Residue replacements in a minibinder against MraZ

The target was the transcriptional regulator MraZ from Bacteroidota, with the sequence: MNSLIGTYECKVDTKGRLMLPSSLKKQMLPTLEEGFVLKRSVFQPCLELYPMSQWNLLMDKMNGLNRFIKKNNDFIRKFSAGVRVIEVDTNGRLLIPKDLIGFAGIEKEIVVSSAINIVEIWNKDKYESVISDSEGFSELAEDVMGNDNDQ

The starting binder was a 75-residue miniprotein of four helices, with the sequence: LFDFFKGVLPPETLRRIIRIFRRESGAGDRPLSRAQYRALLQAMFFVWSSGDDSPENIRRIARALLEQIREAESQ

A model of the two together, with the target as the first chain:
């Protein structure tokens, strides 16, 4: 399966419904009938949409983690928070559950952007501000990079 | 998040991801931006979840994630 590609400005109606862009829908067509997971991102202030087959592969990976290791358990709990199984109809329409609308601050104007094999759904203003955050993420990242360079 | 990936990725894999990501970002030795650092964490996630730490796969992932940043910066 090749990567999903594209970033699109979209609208959400008053009920929380959106129509996936036609180009993205075509790329996802083989997976539309299998169902989807919509969840909170642990990386960004956005939502992540997974076809069920991709979600199941990821869950197999998660299930292999040693839960007695604190950082693994913490990651699993955070990653699995707010997971909802949803349907995407044959026209590419889906309904965003209210708790996820609240988490991501979803308003009428959104950005739908593919990230490798998943789809991200963002408040448009947050997308622009978060992605354009050019402030250096300085000392911790530098320390990690410097240590790795010694090898 | 980073501590998680340090525990689940081999050290050589982690170094490869960081090296390739920094090269694709154009940062050289400079600190990554906050946006770029979040994308680096996402790259670690995609490499870990796919089980494919080949340089080709890492470069593909890095380019895709960094493109989101470049598109937003052109707004």
């Amino acid at each position: 399966m090749n990567s999903l590609i594209g970033t699109y400005e979209c609208k959400v109606d008053t009920k929380g419904r959106l129509m996936l862009p036609s180009s993205l829908k075509k790329q996802m067509l083989p997976t539309l009938e299998e169902g989807f997971v919509l969840k909170r991102s642990v990386f960004q202030p956005c939502l992540e949409l997974y076809p069920m087959s991709q979600w199941n592969l990821l869950m197999d990976k998660m299930n292999g983690l040693n839960r007695f290791i604190k950082k693994n358990n913490d990651f699993i709990r955070k990653f699995s928070a707010g997971v909802r199984v949803i349907e995407v109809d044959t026209n590419g329409r889906l309904l965003i559950p209210k708790d996820l609308i609240g988490f991501a601050g979803i308003e009428k104007e959104i950005v739908v952007s593919s990230a490798i094999n998943i789809v991200e759904i963002w408040n448009k203003d947050k997308y622009e501000s978060v992605i354009s955050d050019s402030e250096g993420f300085s000392e911790l990242a530098e320390d990690v990079m410097g240590n790795d360079n010694d090898q | 998040l980073f501590d998680f990936f340090k525990g689940v990725l081999p050290p050589e894999t982690l170094r490869r991801i960081i090296r390739i990501f920094r090269r694709e970002s154009g940062a050289g030795d400079r600190p990554l931006s906050r946006a770029q650092y979040r994308a680096l964490l996402q790259a670690m996630f995609f490499v870990w979840s796919s089980g494919d730490d080949s340089p080709e796969n890492i470069r593909r992932i890095a380019r895709a994630l960094l493109e989101q940043i470049r598109e937003a910066e052109s707004q």

The site on MraZ included a hydrophobic surface formed by F43, L58, M62, L65, F75 and F79, which met binder helices 1 and 3. Target I116, I118 and I131 and the polar strand residues S113 and E120 faced binder helices 3 and 4. The target loop from D133 to F137 made backbone hydrogen bonds around the start of binder helix 3, while target V144 and M145 lay against helix 2. All structures and effects on binding described here were computed, not measured. Each variant was built on the best design so far, called the working design, and compared with it.

The first variant changed E to Q at position 73, in binder helix 4. Its predicted effect on binding was neutral. The glutamate had no stable contact with MraZ, whereas the glutamine, whose amide can donate a hydrogen bond, bonded to the backbone of target I131. Binder Q68 also gained a bond to the backbone of target S114. These bonds brought no clear advantage, and the starting sequence remained the working design.

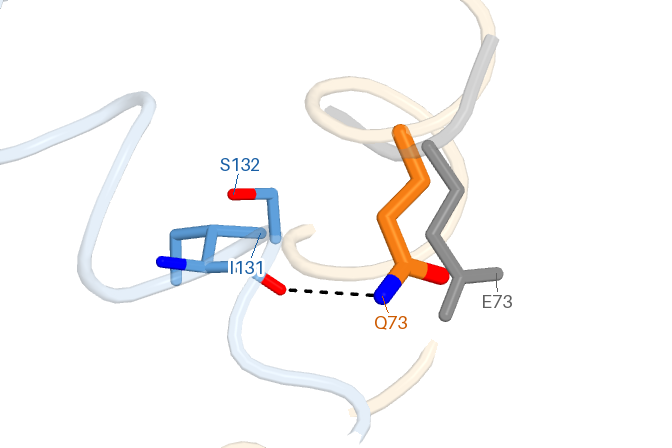
E to Q at binder position 73, with the old side chain in gray, the new one in orange, and target I131 and S132 in blue. Each close-up shows one of several predicted models, with close polar atoms joined by dashes; the discussion ignores those that don't recur across predictions.

With R to H at position 34, at the start of helix 3, predicted affinity was neither gained nor lost. The arginine had rested against target D133 and F137 and shared a backbone hydrogen bond with E135. Histidine instead lay against D133 and E135, bonding to D133 and the backbone of G136. One set of loop contacts apparently made up for the other, and the replacement was not kept.

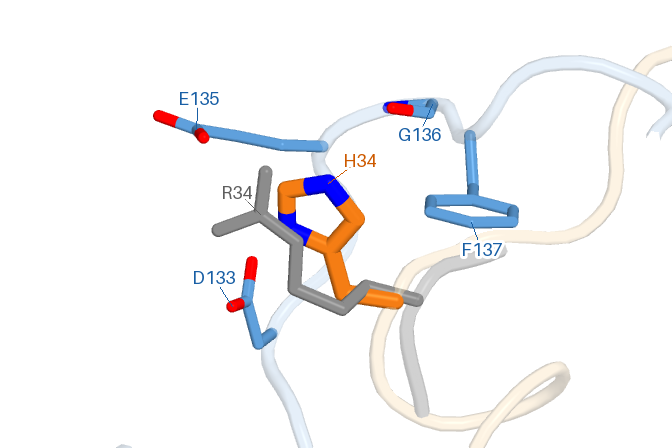
R to H at binder position 34, beside target D133, E135, G136 and F137.

Once R to K at position 34 was made, the modelled interaction was preserved as in the working design. Lysine, also long and positively charged, still touched target D133 and F137, although the backbone bond to E135 was absent. The guanidinium group therefore seemed dispensable, but with nothing gained, arginine stayed.

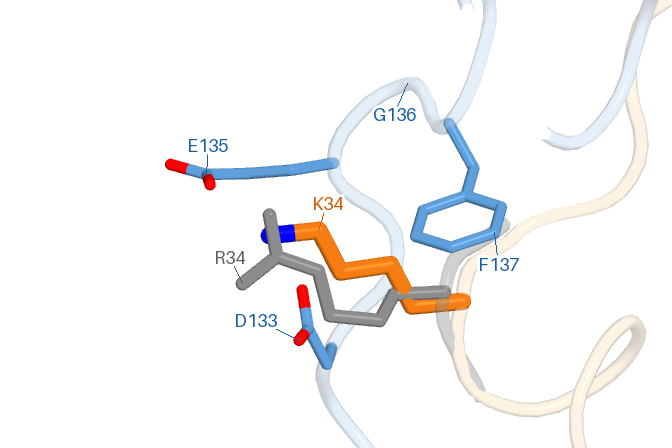
R to K at binder position 34, with target D133, E135 and F137.

The next variant combined F to Y at position 2, R to L at position 34 and Q to I at position 75. It was expected to bind less avidly than the working design and was discarded. Binder residue 2 shifted from target V144 to D143, L34 retained contact with target D133 and F137, and residue 75 still only grazed MraZ. The backbone bonds from binder residues 34 and 35 to the target loop disappeared, as did the contact of binder R15 with target D148. Either a looser hold on the loop or the lost nonpolar contact at position 2 could have contributed.

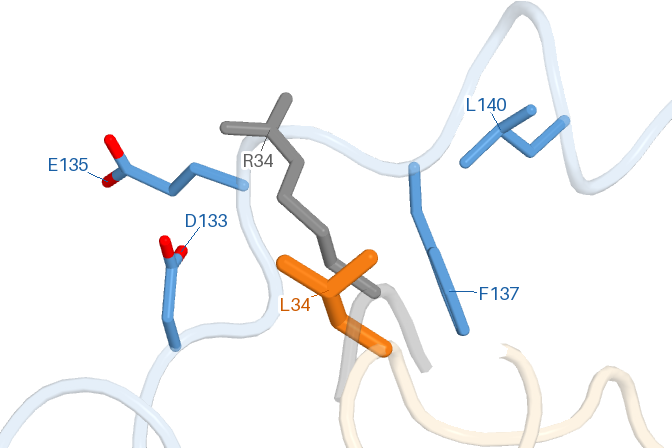
R to L at binder position 34, near target D133, E135, F137 and L140.

S to R at position 33, in the loop before helix 3, left the predicted interaction undisturbed. Serine had touched target S134, while the longer arginine reached the backbone of target I131 with a hydrogen bond. Meanwhile binder A35 lost its backbone bond to target D133, and binder R15 left target D148. Gains and losses may have cancelled, and serine was retained.

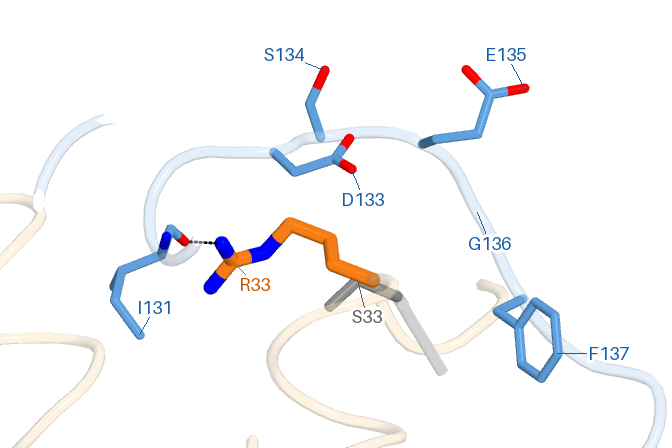
S to R at binder position 33, with target I131, D133 and S134.

For G to Q at position 51, in the loop after helix 3, the calculation gave unaltered binding. Glutamine supplied a side chain to lie against target K61, which glycine had scarcely reached. Elsewhere, binder D3 and R15 lost their contacts with target K71 and D148. Contact with a flexible lysine perhaps offered little, and the working design stood.

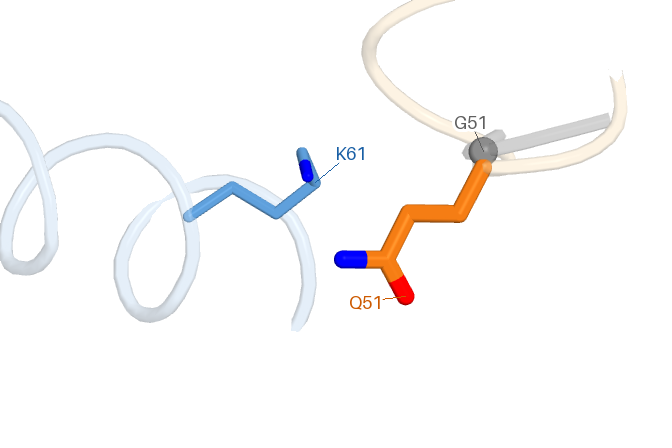
G to Q at binder position 51, next to target K61.

Another variant carried L to P at position 1, R to T at position 34 and F to A at position 45. The predicted effect was a large reduction in binding, and it was rejected. The binder could not be placed reliably on MraZ, so only the former contacts offered clues. Binder L1 had touched target V42, F43 and F75, binder R34 had held the target loop, and binder F45 had sat among target F43, L58, F75 and F79. Removing an aromatic ring from that hydrophobic cluster was a plausible cause, though this replacement was never tested alone.

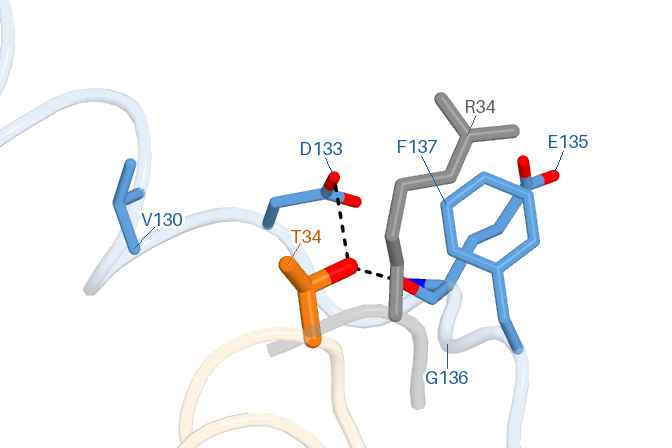
R to T at binder position 34, with target V130, D133, E135 and F137.

As a result of Q to R at position 68, in helix 4, predicted affinity was gained. Glutamine had hydrogen bonded to target S113 and E120. Arginine kept the bond to S113 and formed a salt bridge with E120, suggesting that a positive charge suited this acidic spot better than a neutral amide. The gain came despite lost contacts from binder R15 and E71 to target D148 and T7. R68 entered the working design.

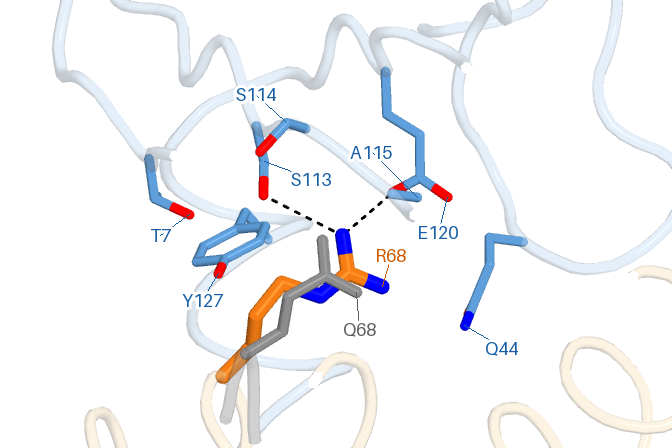
Q to R at binder position 68, with target T7, S113, S114 and E120.

Once D to E at position 3, R to Q at position 68 and R to E at position 70 were made together, the modelled interaction was severely undermined. Binder residue 3 only brushed target K71 in either form, and residue 70 had no lasting partner on MraZ. The restored Q68 bonded to target S113 and the S114 backbone and touched I131, but the salt bridge to E120 was gone. That loss probably mattered, although the drop exceeded the earlier gain, so the other replacements, particularly the charge reversal at position 70, may have added to it. None was kept.

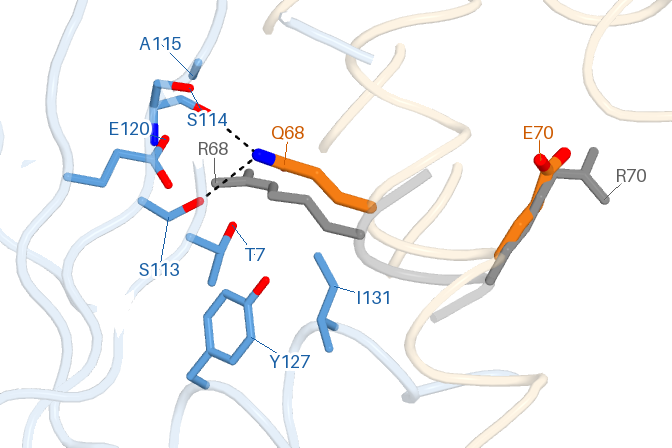
R to Q at binder position 68 and R to E at position 70, with target S113, S114, E120 and I131.

The variant with L to M at position 14, in helix 2, was expected to bind much as the working design did. Neither side chain made persistent contact with MraZ, so exchanging these similarly sized nonpolar residues presumably changed little. Leucine stayed.

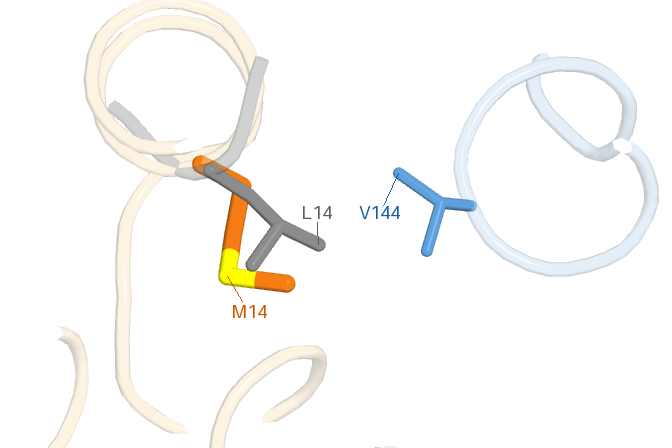
L to M at binder position 14, shown with target V144.

Owing to F to Y at position 5, in helix 1, the predicted interaction was weakened. Phenylalanine had packed against target F43, whereas tyrosine only skimmed F43 and F75. The added hydroxyl was probably ill suited to these nonpolar surroundings, since burying such a group without a hydrogen bond partner is costly. The working design kept F5.

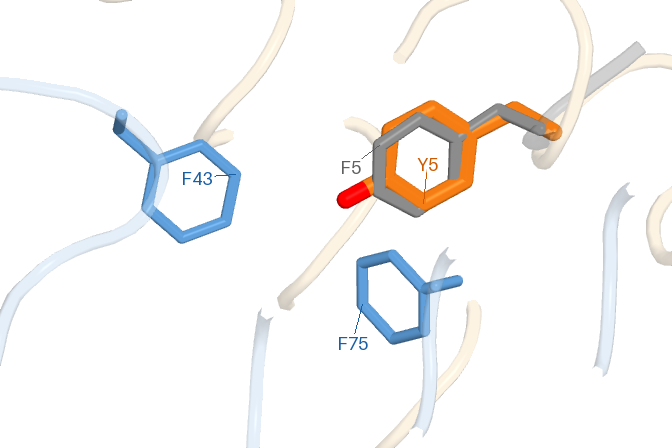
F to Y at binder position 5, beside target F43 and F75.

For S to W at position 49, in helix 3, tighter binding was computed. The small serine had hardly reached target L58 and K61. Tryptophan lay against target Y50, Q54, L58, N117 and I118, its broad ring apparently filling unused space between the target's helix and neighbouring strands. W49 was carried forward with R68.

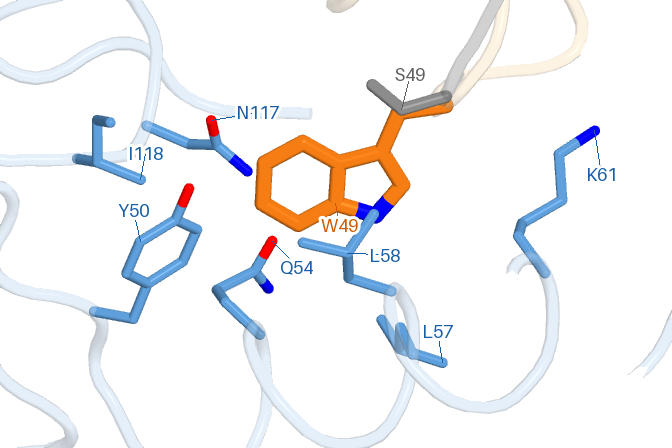
S to W at binder position 49, with target Y50, Q54, L58, N117 and I118.

Next came A to H at position 64, L to V at position 66 and E to Q at position 73, all in helix 4. Their predicted effect, judged against the working design, was an improvement. Where alanine had just grazed target I116, histidine covered S114, A115 and I116 and hydrogen bonded to the S114 backbone. Binder Q73 gained contact with target S132, while residue 66 remained outside the interface. Binder S33 and R68 also gained bonds to the backbone at target D133 and S114. H64 offered the most evident explanation, especially as Q73 alone had been neutral in the starting design, but its contribution was not isolated. All three replacements were adopted.

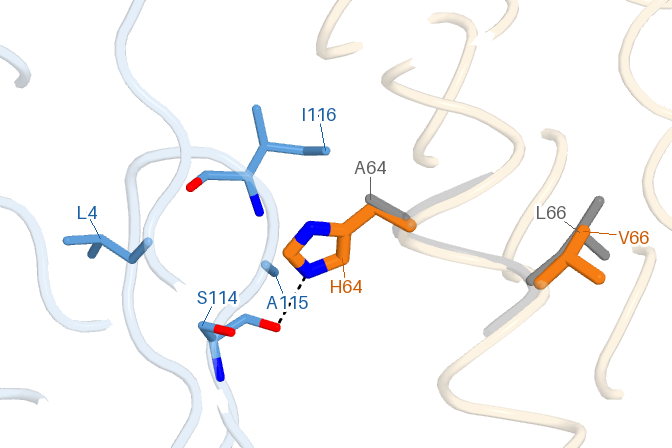
A to H at binder position 64 and L to V at position 66, with target L4, S114, A115 and I116.

R to H at position 34 was then tried in this new background, and computed affinity neither rose nor fell appreciably. Arginine by now formed a salt bridge with target E135. Histidine exchanged it for a hydrogen bond to target D133, preserving the packing against D133 and F137 and the backbone bond to E135. This salt bridge thus appeared replaceable, and the working design was unchanged.

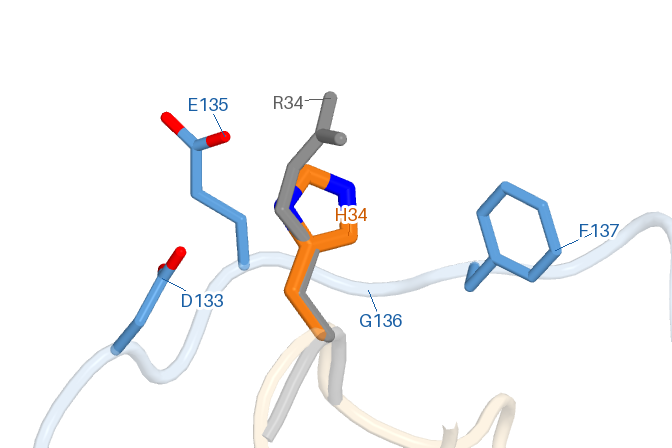
R to H at binder position 34, alongside target D133, E135 and F137.

After F to L at position 5, A to S at position 39 and W to S at position 48 were introduced, the predicted interaction was undermined. Binder W48 had spread across target K61, M62 and L65, with a backbone hydrogen bond to K61, but serine made only glancing contact with K61. Binder L5 scarcely reached target F43, residue 39 stayed on the fringe of target Q44, and binder R34 lost its salt bridge. Reduced hydrophobic packing at positions 5 and 48 was a likely cause, though their shares could not be separated. The variant was dropped.

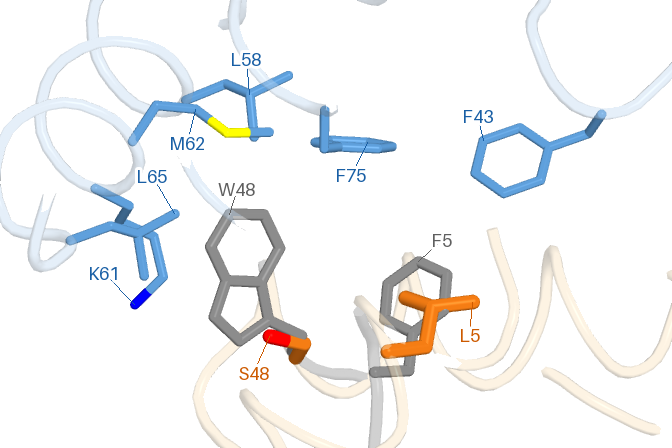
W to S at binder position 48 and F to L at position 5, with target F43, K61, M62 and L65.

The variant with F to I at position 46, in helix 3, was expected to bind far less avidly than the working design. Phenylalanine had spanned target A115, I116 and I118, whereas isoleucine reached only I116. One helical turn away, binder Q42 lost its packing against target F43 and Q44 and its hydrogen bond to Q44. Hydrophobicity alone seemed insufficient here, and the longer, flat ring may have helped to seat this part of the helix. F46 was retained.

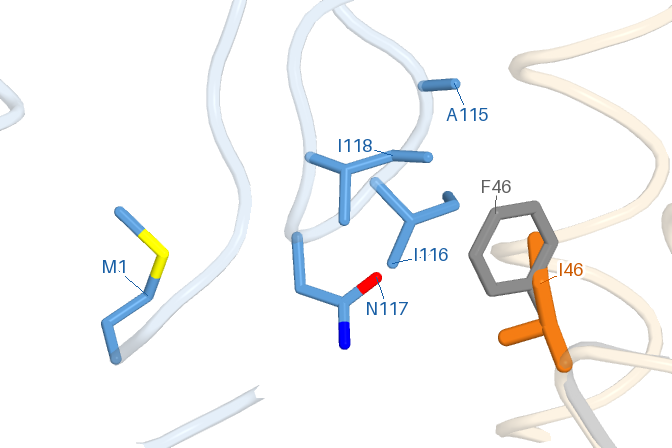
F to I at binder position 46, near target A115, I116 and I118.

With R to P at position 38, in helix 3, the modelled interaction was undisturbed. Arginine had lain against target Q44, while proline only brushed F43 and Q44. Binder Q42 lost its packing against target Q44, and binder A72 gained contact with target Y127. Proline usually strains a helix, and the contacts did not fully explain why it was tolerated. It was not adopted.

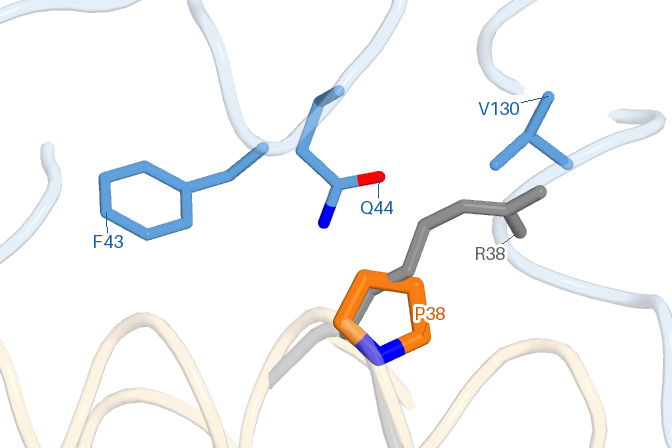
R to P at binder position 38, with target F43, Q44 and V130.

The best design overall therefore carried W49, H64, V66, R68 and Q73. It was predicted to bind far better than the starting design, through a confidently modelled interface, and had the sequence: LFDFFKGVLPPETLRRIIRIFRRESGAGDRPLSRAQYRALLQAMFFVWWSGDDSPENIRRIARHLVERIREAQSQ

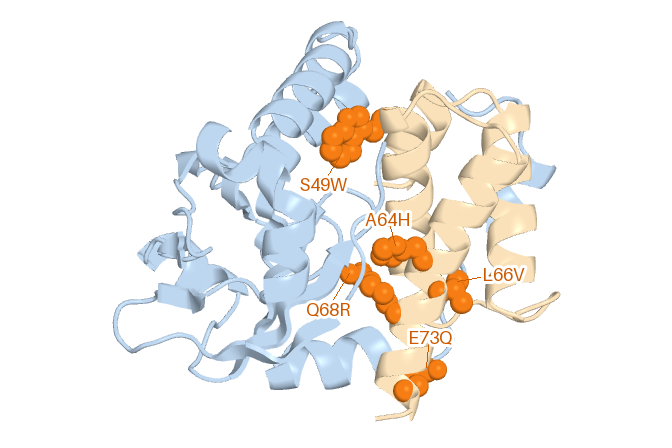
The final complex, with MraZ in pale blue, the binder in pale orange, and side chains that differ from the start as orange spheres.

Taken together, the predictions favored large aromatic side chains along binder helix 3. Single replacements supported F46 against target A115, I116 and I118, and W49 between target Y50, L58 and I118. Binder F45 and W48 covered the adjoining hydrophobic surface, although the evidence for them came from combined replacements. In helix 1, phenylalanine was preferred to tyrosine at position 5, facing target F43. In helix 4, the predictions favored a positively charged arginine at position 68, opposite target E120, and probably a histidine at position 64, able both to pack against target S114 to I116 and to bond to the backbone there.

Binder positions 14, 33, 34, 38 and 51 accepted the single replacements tried without predicted benefit, even where new contacts appeared. The changes to avoid, on these predictions, were shrinking the aromatic residues of the interface, adding a hydroxyl at position 5, and removing positive charge from helix 4 around position 68.